Designing an antibody Fv against an Aquimarina lipocalin family protein

Starting design: VH: EVQLQQSGPELVKPGASVKMSCKASGYFFDDFYIHWVKQKPGQGLEWIGYIYLDSGSTKYNEKFKGKATLTSDKSSSTAYMELSSLTSEDSAVYYCARGKNFRYWGQGTLVTVSA VL: DIVMTQSPATLSVTPGDRVSLSCRASQSIGNKLHWYRQKSHESPRLLIKYASKLESGIPSRFSGSGSGSDFTLSINSVEPEDVGVYYCQNNYDYPLTFGSGTKLEIK

Target, a lipocalin family protein from Aquimarina (possibly a single domain): MKKIYILFLVSLLSITTYAQESELLGKWQLATIDNVDAEEEYPFPPLLEFLPDNKIIIKFRNPVFWKYKNDTIYIKNKEHEEYRNMMTVLHLHKDTLMVKSYRKEDLVFRRLHKPQKKDLYGIWIVKALEKEGDFDVLFKENGWVHLKSDQKVLLGKQGEEKHFDQSNWRIDLKENVFFFDSDEAIEIIHFSKFYLLLNYKNGSKILLKKK

Co-folded model of the target and the binder:
Amino acid sequence: MKKIYILFLVSLLSITTYAQESELLGKWQLATIDNVDAEEEYPFPPLLEFLPDNKIIIKFRNPVFWKYKNDTIYIKNKEHEEYRNMMTVLHLHKDTLMVKSYRKEDLVFRRLHKPQKKDLYGIWIVKALEKEGDFDVLFKENGWVHLKSDQKVLLGKQGEEKHFDQSNWRIDLKENVFFFDSDEAIEIIHFSKFYLLLNYKNGSKILLKKK
Amino acid sequence: EVQLQQSGPELVKPGASVKMSCKASGYFFDDFYIHWVKQKPGQGLEWIGYIYLDSGSTKYNEKFKGKATLTSDKSSSTAYMELSSLTSEDSAVYYCARGKNFRYWGQGTLVTVSA
Amino acid sequence: DIVMTQSPATLSVTPGDRVSLSCRASQSIGNKLHWYRQKSHESPRLLIKYASKLESGIPSRFSGSGSGSDFTLSINSVEPEDVGVYYCQNNYDYPLTFGSGTKLEIK
Repeated sequence: MKKIYILFLVSLLSITTYAQESELLGKWQLATIDNVDAEEEYPFPPLLEFLPDNKIIIKFRNPVFWKYKNDTIYIKNKEHEEYRNMMTVLHLHKDTLMVKSYRKEDLVFRRLHKPQKKDLYGIWIVKALEKEGDFDVLFKENGWVHLKSDQKVLLGKQGEEKHFDQSNWRIDLKENVFFFDSDEAIEIIHFSKFYLLLNYKNGSKILLKKK
Repeated sequence: EVQLQQSGPELVKPGASVKMSCKASGYFFDDFYIHWVKQKPGQGLEWIGYIYLDSGSTKYNEKFKGKATLTSDKSSSTAYMELSSLTSEDSAVYYCARGKNFRYWGQGTLVTVSA
Repeated sequence: DIVMTQSPATLSVTPGDRVSLSCRASQSIGNKLHWYRQKSHESPRLLIKYASKLESGIPSRFSGSGSGSDFTLSINSVEPEDVGVYYCQNNYDYPLTFGSGTKLEIK
């Protein structure tokens, strides 16, 4: 009786601890800062990706180290450095992560699930370009890009319902590359239901937001 | 607390150039738009352009192309604006502002162009 | 360029008055309009975003209305601290543009 009860308690504590830390794993995107929509502050809201091997990717940077203790996420850039407080978890449930940053900001992150190819279909708005003048008339800021399931793409101008151009598109999700009417690969930096970030040749970047 | 600290006032002669700064602090994520706005004495506000600190990407009001040059230093979270070939029409207070809806403003940099 | 027209240019009022400031865009801008107040010798301050959303920390006597091309900022009971110049801003398309301002004065 006592032996079984002790074994059951240890099992329950282990499950609870594993579930809390394991629930951090995956990709998260900033939704609000101090109750303000993150898009009011950032053209592309910051990303966090917690990896199983004690690595975290912050905003597409090189992975750094993380650990989780007493509801607090700690990070360090190099193996020999000391861990520093990054943020304290206030609430963690499925797709919502609420934290207090070391800067005392209230941050809410939403989980990003792995996207499917069908999530590309629809109208995307051009939100930002990396370098002014590096991109021609195809991707004007605030223009729209309609990716269709039949591999056709329509390009339109802000405020106009009719497209001014039509081309073909395709994607290779294994190689994380996108093609517009050519064999020249465009690197996909990020793809989710909400954003598409493309790295055009020579470092030019295009941010698309799903309409 | 979010702050935008701008460099001090400048008194310059016509034909010269001036470079001013806007240092952002008090935030966890440091990559956002910095907008620049001109205000001549007793007059309204005029948007010059923006720089995105993460990438250095810029957008200019066509009126200020060739006059203003926006740059940044990501490591110090500082945006810069250089005004070239100064004339008396460039005498103004220049503000930096942060965010899509200009929620945070610097204190302004006064530029006086005098012969 | 989208031209933002504000009226009146100057508004002189008594504390406690209800006031309305007008802003008109030269084309439809949906709700992409923001309102700022600039007090003497200060930087502008965001009051209203997206035509009608009150910014955090702004007193509830301020409100905004309108969409498309016609917008109104209302102060339902003016206080002495409300003195300043009020600007509307097109945030729909580049270049971003401001109205010429409405100066609010106390009699």

The starting Fv leans mostly on its heavy chain. Binder residues carry H: or L: and are numbered sequentially along each chain, while target residues have no prefix. In CDR-H1, H:F28 and H:F29 rest on largely hydrophobic surface, and H:D30 and H:D31 pair with target K59. CDR-H3 and part of the light chain gather around the acidic helical residues E40 and E41.

All structures and binding effects here are computed, and none has been measured. Each design is compared with the baseline, the best design so far.

1. Q: Say whether H:Y33->A raises predicted binding. A: It doesn't; it lowers it. The CDR-H1 tyrosine lies against P43, and alanine makes no lasting contact. Aromatic rings stack well on proline, so that loss probably outweighs a new hydrogen bond from L:Y92 to N142. The starting design remains the baseline.

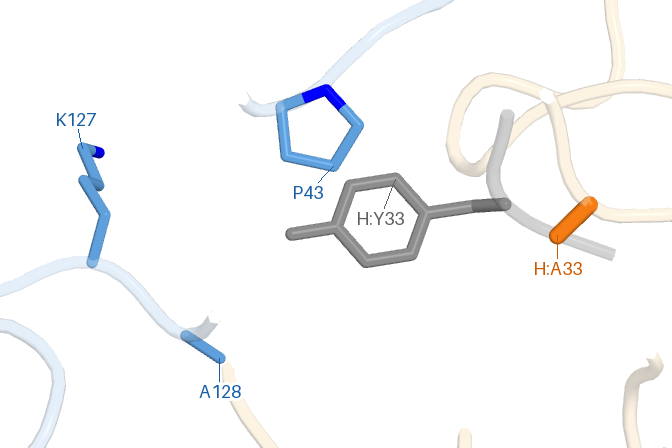
H:Y33->A near P43, K127 and A128, with the old side chain gray, the new one orange and target residues blue. Only one of the repeated predictions is pictured each time, with dashes for its possible hydrogen bonds; some don't hold up in repeat predictions, and the text doesn't count them.

2. Q: Does H:L53->F strengthen the modelled binding to the target? A: No, it stays about the same. Neither side chain at this CDR-H2 position holds a contact, so the ring seems to have nothing to grip. The pose shifts and H:D54 gains a salt bridge to R61, but the change is not kept.

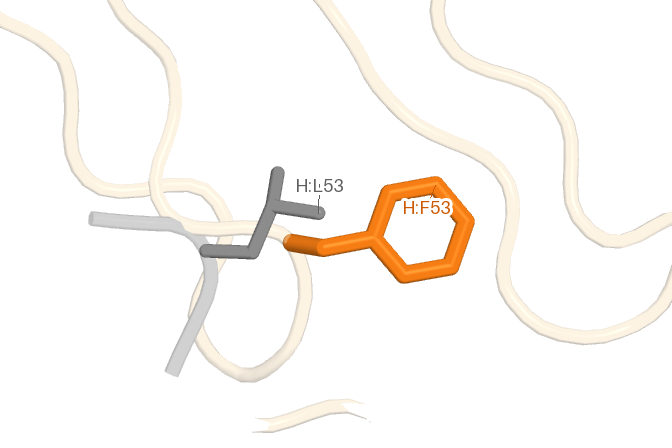
H:L53->F, with no target residue near enough to draw.

3. Q: Does H:F29->N render the binder less effective in the prediction? A: Yes, far less effective. The phenylalanine nestles among L30, Y42, P46, K59 and F109, with a backbone hydrogen bond to Y42. With asparagine, no reliable binding arrangement emerges. A small polar amide is probably a poor filler for this greasy pocket.

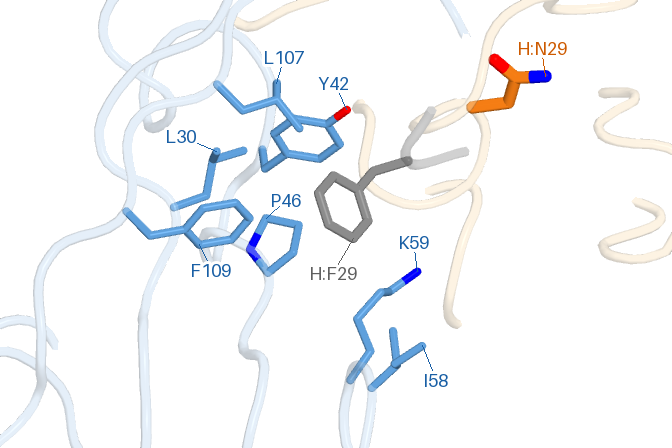
H:F29->N overlaid on the baseline pose, among L30, Y42, P46, K59 and F109.

4. Q: If we make H:Y27->Q/H:D31->Y/H:S55->N/H:T58->R, do we lose predicted affinity? A: Yes, it falls steeply. In the baseline, H:D31 forms a salt bridge with K59, H:S55 touches E130, H:Y27 grazes R103 and E105, and H:T58 has no stable partner. The variant has no trustworthy pose. Losing the charge opposite K59 may matter, but no change is tested alone.

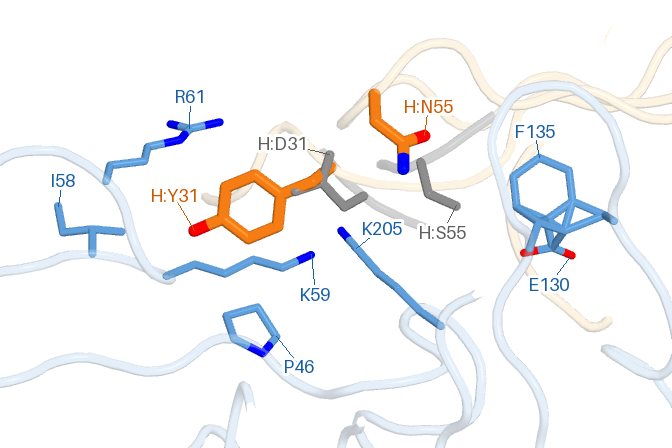
H:D31->Y and H:S55->N near K59, R61 and E130.

5. Q: Is the binder predicted to bind better with H:G26->Y/H:Y27->K/H:F28->T/H:Y33->R? A: No, much worse. These CDR-H1 changes remove the H:F28 ring from M86, M87, S101 and Y102, and the H:Y33 ring from P43; the other two positions only brush the target around R103. The complex can no longer be placed with confidence. The lost rings are plausible causes, though the blame cannot be divided.

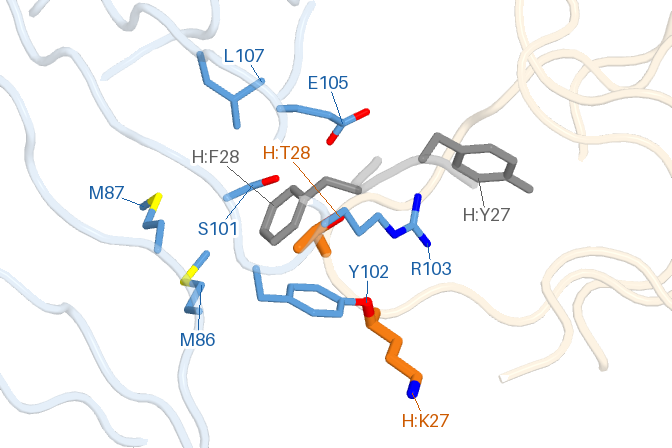
H:F28->T and H:Y27->K near M86, M87, Y102 and R103.

6. Q: Say whether H:G99->H raises computed binding. A: It doesn't; it lowers it sharply. This CDR-H3 glycine just skims E40 and E41, and histidine leaves the docking uncertain. Such light contact does not explain the drop. Perhaps there is no room for a side chain, or the loop needs glycine's backbone freedom.

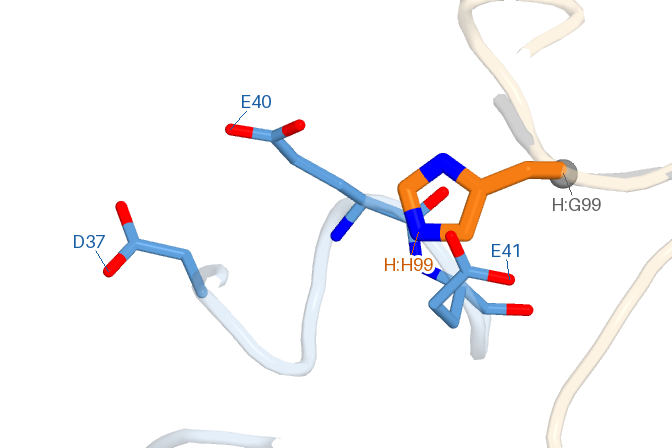
H:G99->H overlaid on the baseline pose, beside D37, E40 and E41.

7. Q: Does H:F28->W/H:Y52->P/H:S57->A/L:D93->S strengthen predicted binding? A: No, it gets far weaker. Beforehand, H:F28 sits on the M86 patch, H:Y52 on P43 and H:S57 on E130, while L:D93 hardly reaches N142. Afterwards there is no dependable pose. Tryptophan may be too bulky, or proline may distort CDR-H2; this design cannot tell us which, if either.

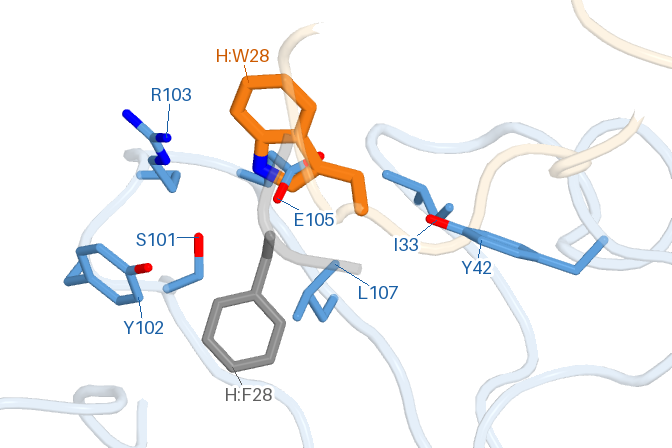
H:F28->W overlaid on the baseline pose, near I33, Y42, S101 and Y102.

8. Q: Does H:Y33->D/H:Y52->F/L:Y92->W/L:Y94->E render the modelled binder less effective? A: Yes, by a wide margin. The heavy-chain tyrosines both lean on P43, while in CDR-L3, L:Y92 meets Q158 and L:Y94 grazes E141. The variant finds no convincing fit. Aspartate offers proline little nonpolar surface, and glutamate could repel E141, but both explanations are guesses.

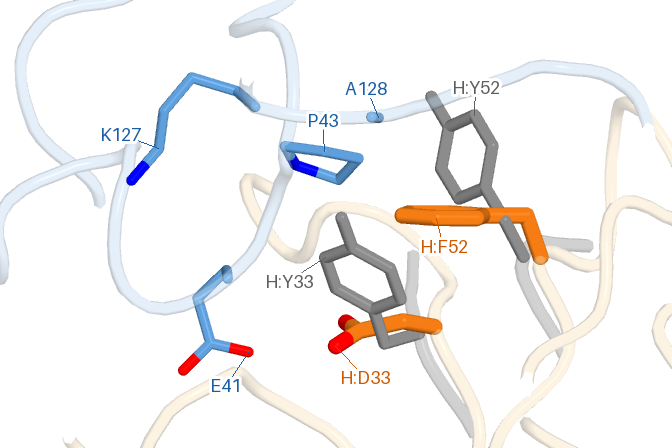
H:Y33->D and H:Y52->F overlaid on the baseline pose, near E41, P43 and K127.

9. Q: If we make H:G26->E, do we lose predicted affinity? A: Yes, affinity falls. Where glycine only brushed R103, glutamate forms a salt bridge with it and adds a backbone hydrogen bond to Y102. But the pose moves: H:F28 gives up M87, S101 and its hydrogen bond to E105. Despite new contacts with I75, R84 and R103, unseating that ring appears to cost more than the charge pair earns.

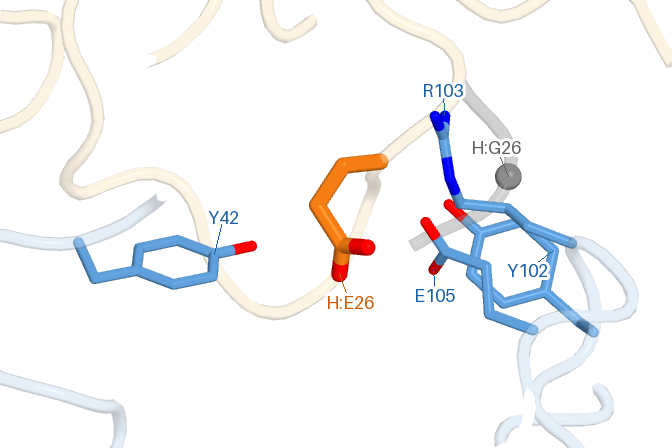
H:G26->E near Y102, R103 and E105, with the old binder overlaid on the new pose.

10. Q: Does the binder bind better in the model with H:F28->A/H:D30->G/H:S55->A/H:R98->K? A: No, far worse. The changes strip the ring from the M86 patch, remove the H:D30 salt bridges to K59 and R61, trim the serine at E130 and shorten the CDR-H3 partner of E41. No credible pose remains, and any of these could contribute.

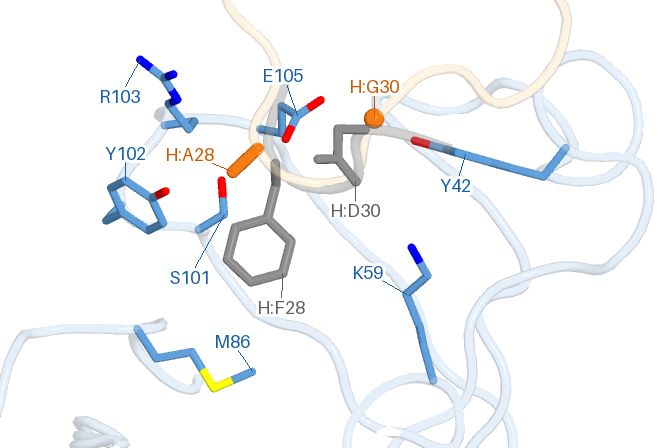
H:F28->A and H:D30->G overlaid on the baseline pose, near K59, M86 and Y102.

11. Q: Say whether H:D30->G/H:Y33->G/H:Y104->H/L:Y50->I raises predicted binding. A: It doesn't; it lowers it greatly. The glycines erase side chains that engage K59, R61 and P43. L:Y50 had rested on E40, and H:Y104 had scarcely met E41. The variant's placement is unresolved, possibly because it loses contacts while CDR-H1 becomes floppier. We still hold the starting design.

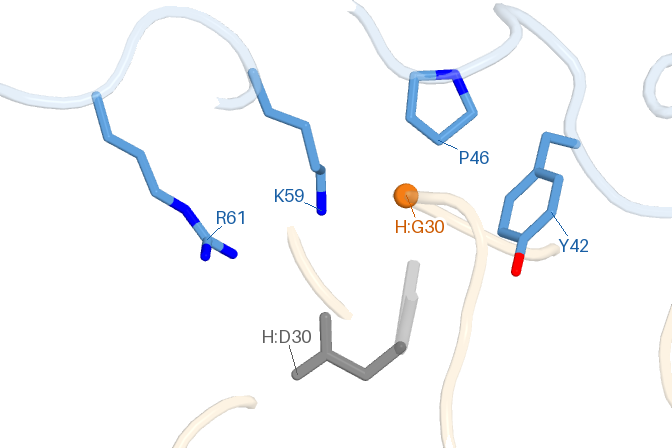
H:D30->G overlaid on the baseline pose, near Y42, P46, K59 and R61.

12. Q: Does H:N101->V strengthen the computed binding to the target? A: Yes, it does. The CDR-H3 asparagine hydrogen-bonds to E40; valine instead lies against that residue and bonds with it backbone to backbone. Elsewhere, H:D31 reaches P46 and H:D54 pairs with R61, although L:E55 comes near the like charge of E40. Branched valine may steady the loop while covering the nonpolar part of the glutamate. This becomes the baseline.

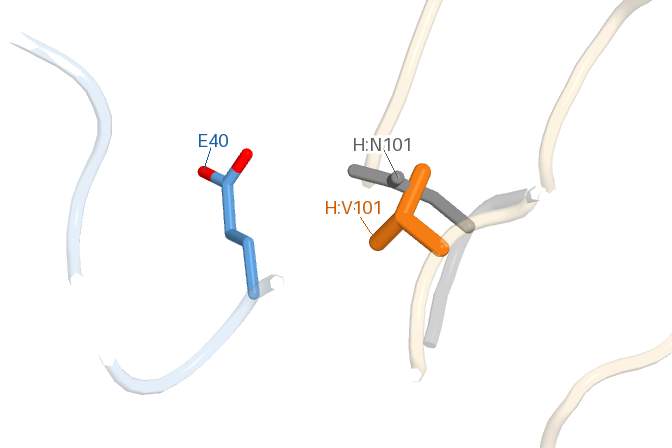
H:N101->V beside E40.

13. Q: Does L:Y94->R render the binder less effective in the prediction? A: No; about equally effective. In the new baseline this tyrosine rests on E141, and arginine turns that contact into a salt bridge. However, the H:D30 bridge to R61, the H:D31 contact with P46 and the H:V101 backbone bond all disappear. Gain and losses seem to cancel, and the baseline stays.

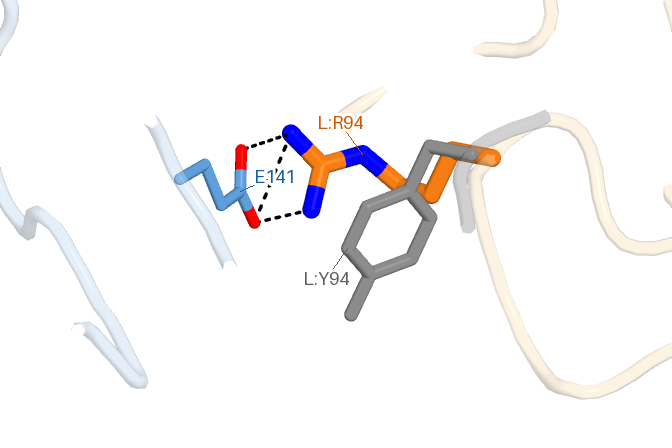
L:Y94->R beside E141.

14. Q: If we make H:Y52->V/L:K32->N/L:D93->E/L:Y94->R, do we lose predicted affinity? A: No, we gain it. Valine keeps the contact with P43, and arginine again pairs with E141. Position L:32 in CDR-L1 has no steady contact either way, and L:E93 only skims N142. The P46 contact of H:D31 and the H:V101 backbone bond go again, but the H:D30 bridge to R61 survives and L:E55 no longer crowds E40. Since arginine alone made little difference, the gain presumably needs at least one companion change. All four enter the baseline.

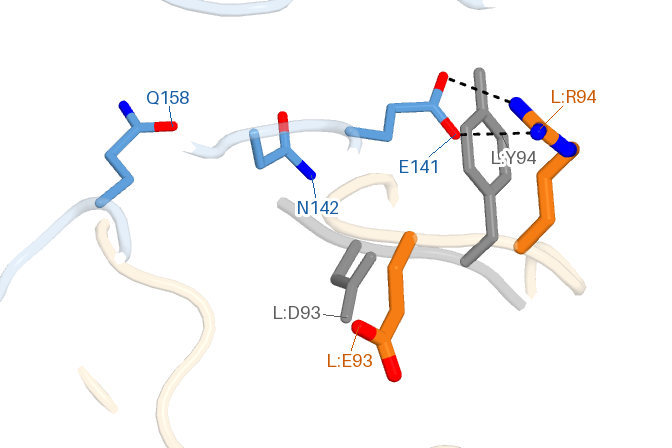
L:Y94->R and L:D93->E near E141, N142 and Q158.

15. Q: Is the binder expected to bind better with H:R98->Y? A: No, much worse. The CDR-H3 arginine forms a salt bridge with E41, and with tyrosine the complex has no well-defined pose. A neutral ring cannot replace that charge pair and may also fit the base of the loop badly. The change is dropped.

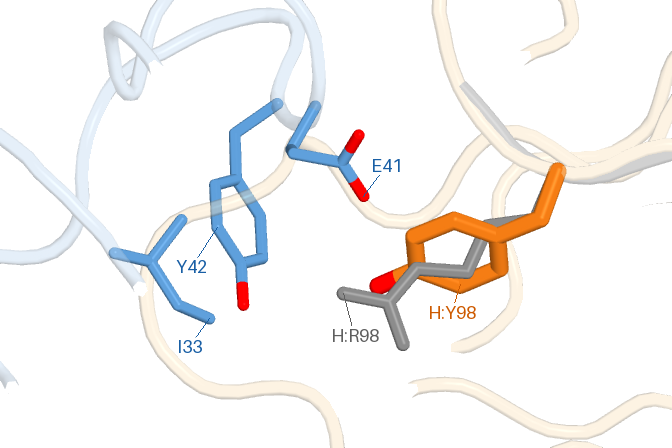
H:R98->Y overlaid on the baseline pose, near I33, E41 and Y42.

The best overall is design 14, carrying H:Y52->V/H:N101->V/L:K32->N/L:D93->E/L:Y94->R. It is predicted to bind far better than the start, though its modelled interface is only moderately certain.

Final design: VH: EVQLQQSGPELVKPGASVKMSCKASGYFFDDFYIHWVKQKPGQGLEWIGYIVLDSGSTKYNEKFKGKATLTSDKSSSTAYMELSSLTSEDSAVYYCARGKVFRYWGQGTLVTVSA VL: DIVMTQSPATLSVTPGDRVSLSCRASQSIGNNLHWYRQKSHESPRLLIKYASKLESGIPSRFSGSGSGSDFTLSINSVEPEDVGVYYCQNNYERPLTFGSGTKLEIK

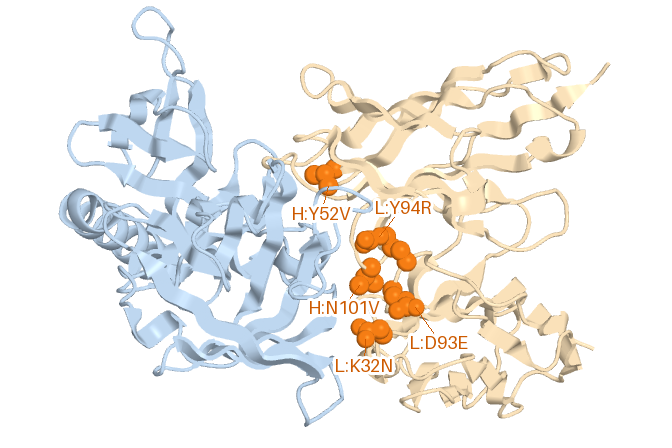
The final complex, with the target pale blue, the binder pale orange and side chains that differ from the start as orange spheres.

What, then, does this target want? The predictions favor an aromatic CDR-H1: H:F29 in the pocket of L30, Y42, P46 and F109, H:Y33 on P43, and H:F28 on the M86 patch, although H:F28 was never changed alone. Around E40 and E41 they favor arginine at H:98, glycine at H:99 and valine at H:101, with H:R103 and L:K49 supplying further salt bridges. The best design also sets the acidic H:D30 and H:D54 against K59 and R61, and L:R94 against E141, an arginine that accompanies a gain only in combination.

The predictions argue against shrinking the CDR-H1 rings or making them polar, adding bulk at H:99, and removing the positive charge opposite E41. They give no reward for enlarging H:53, which has no steady target contact, and they disfavor a new salt bridge at H:26 that comes with unseating H:F28.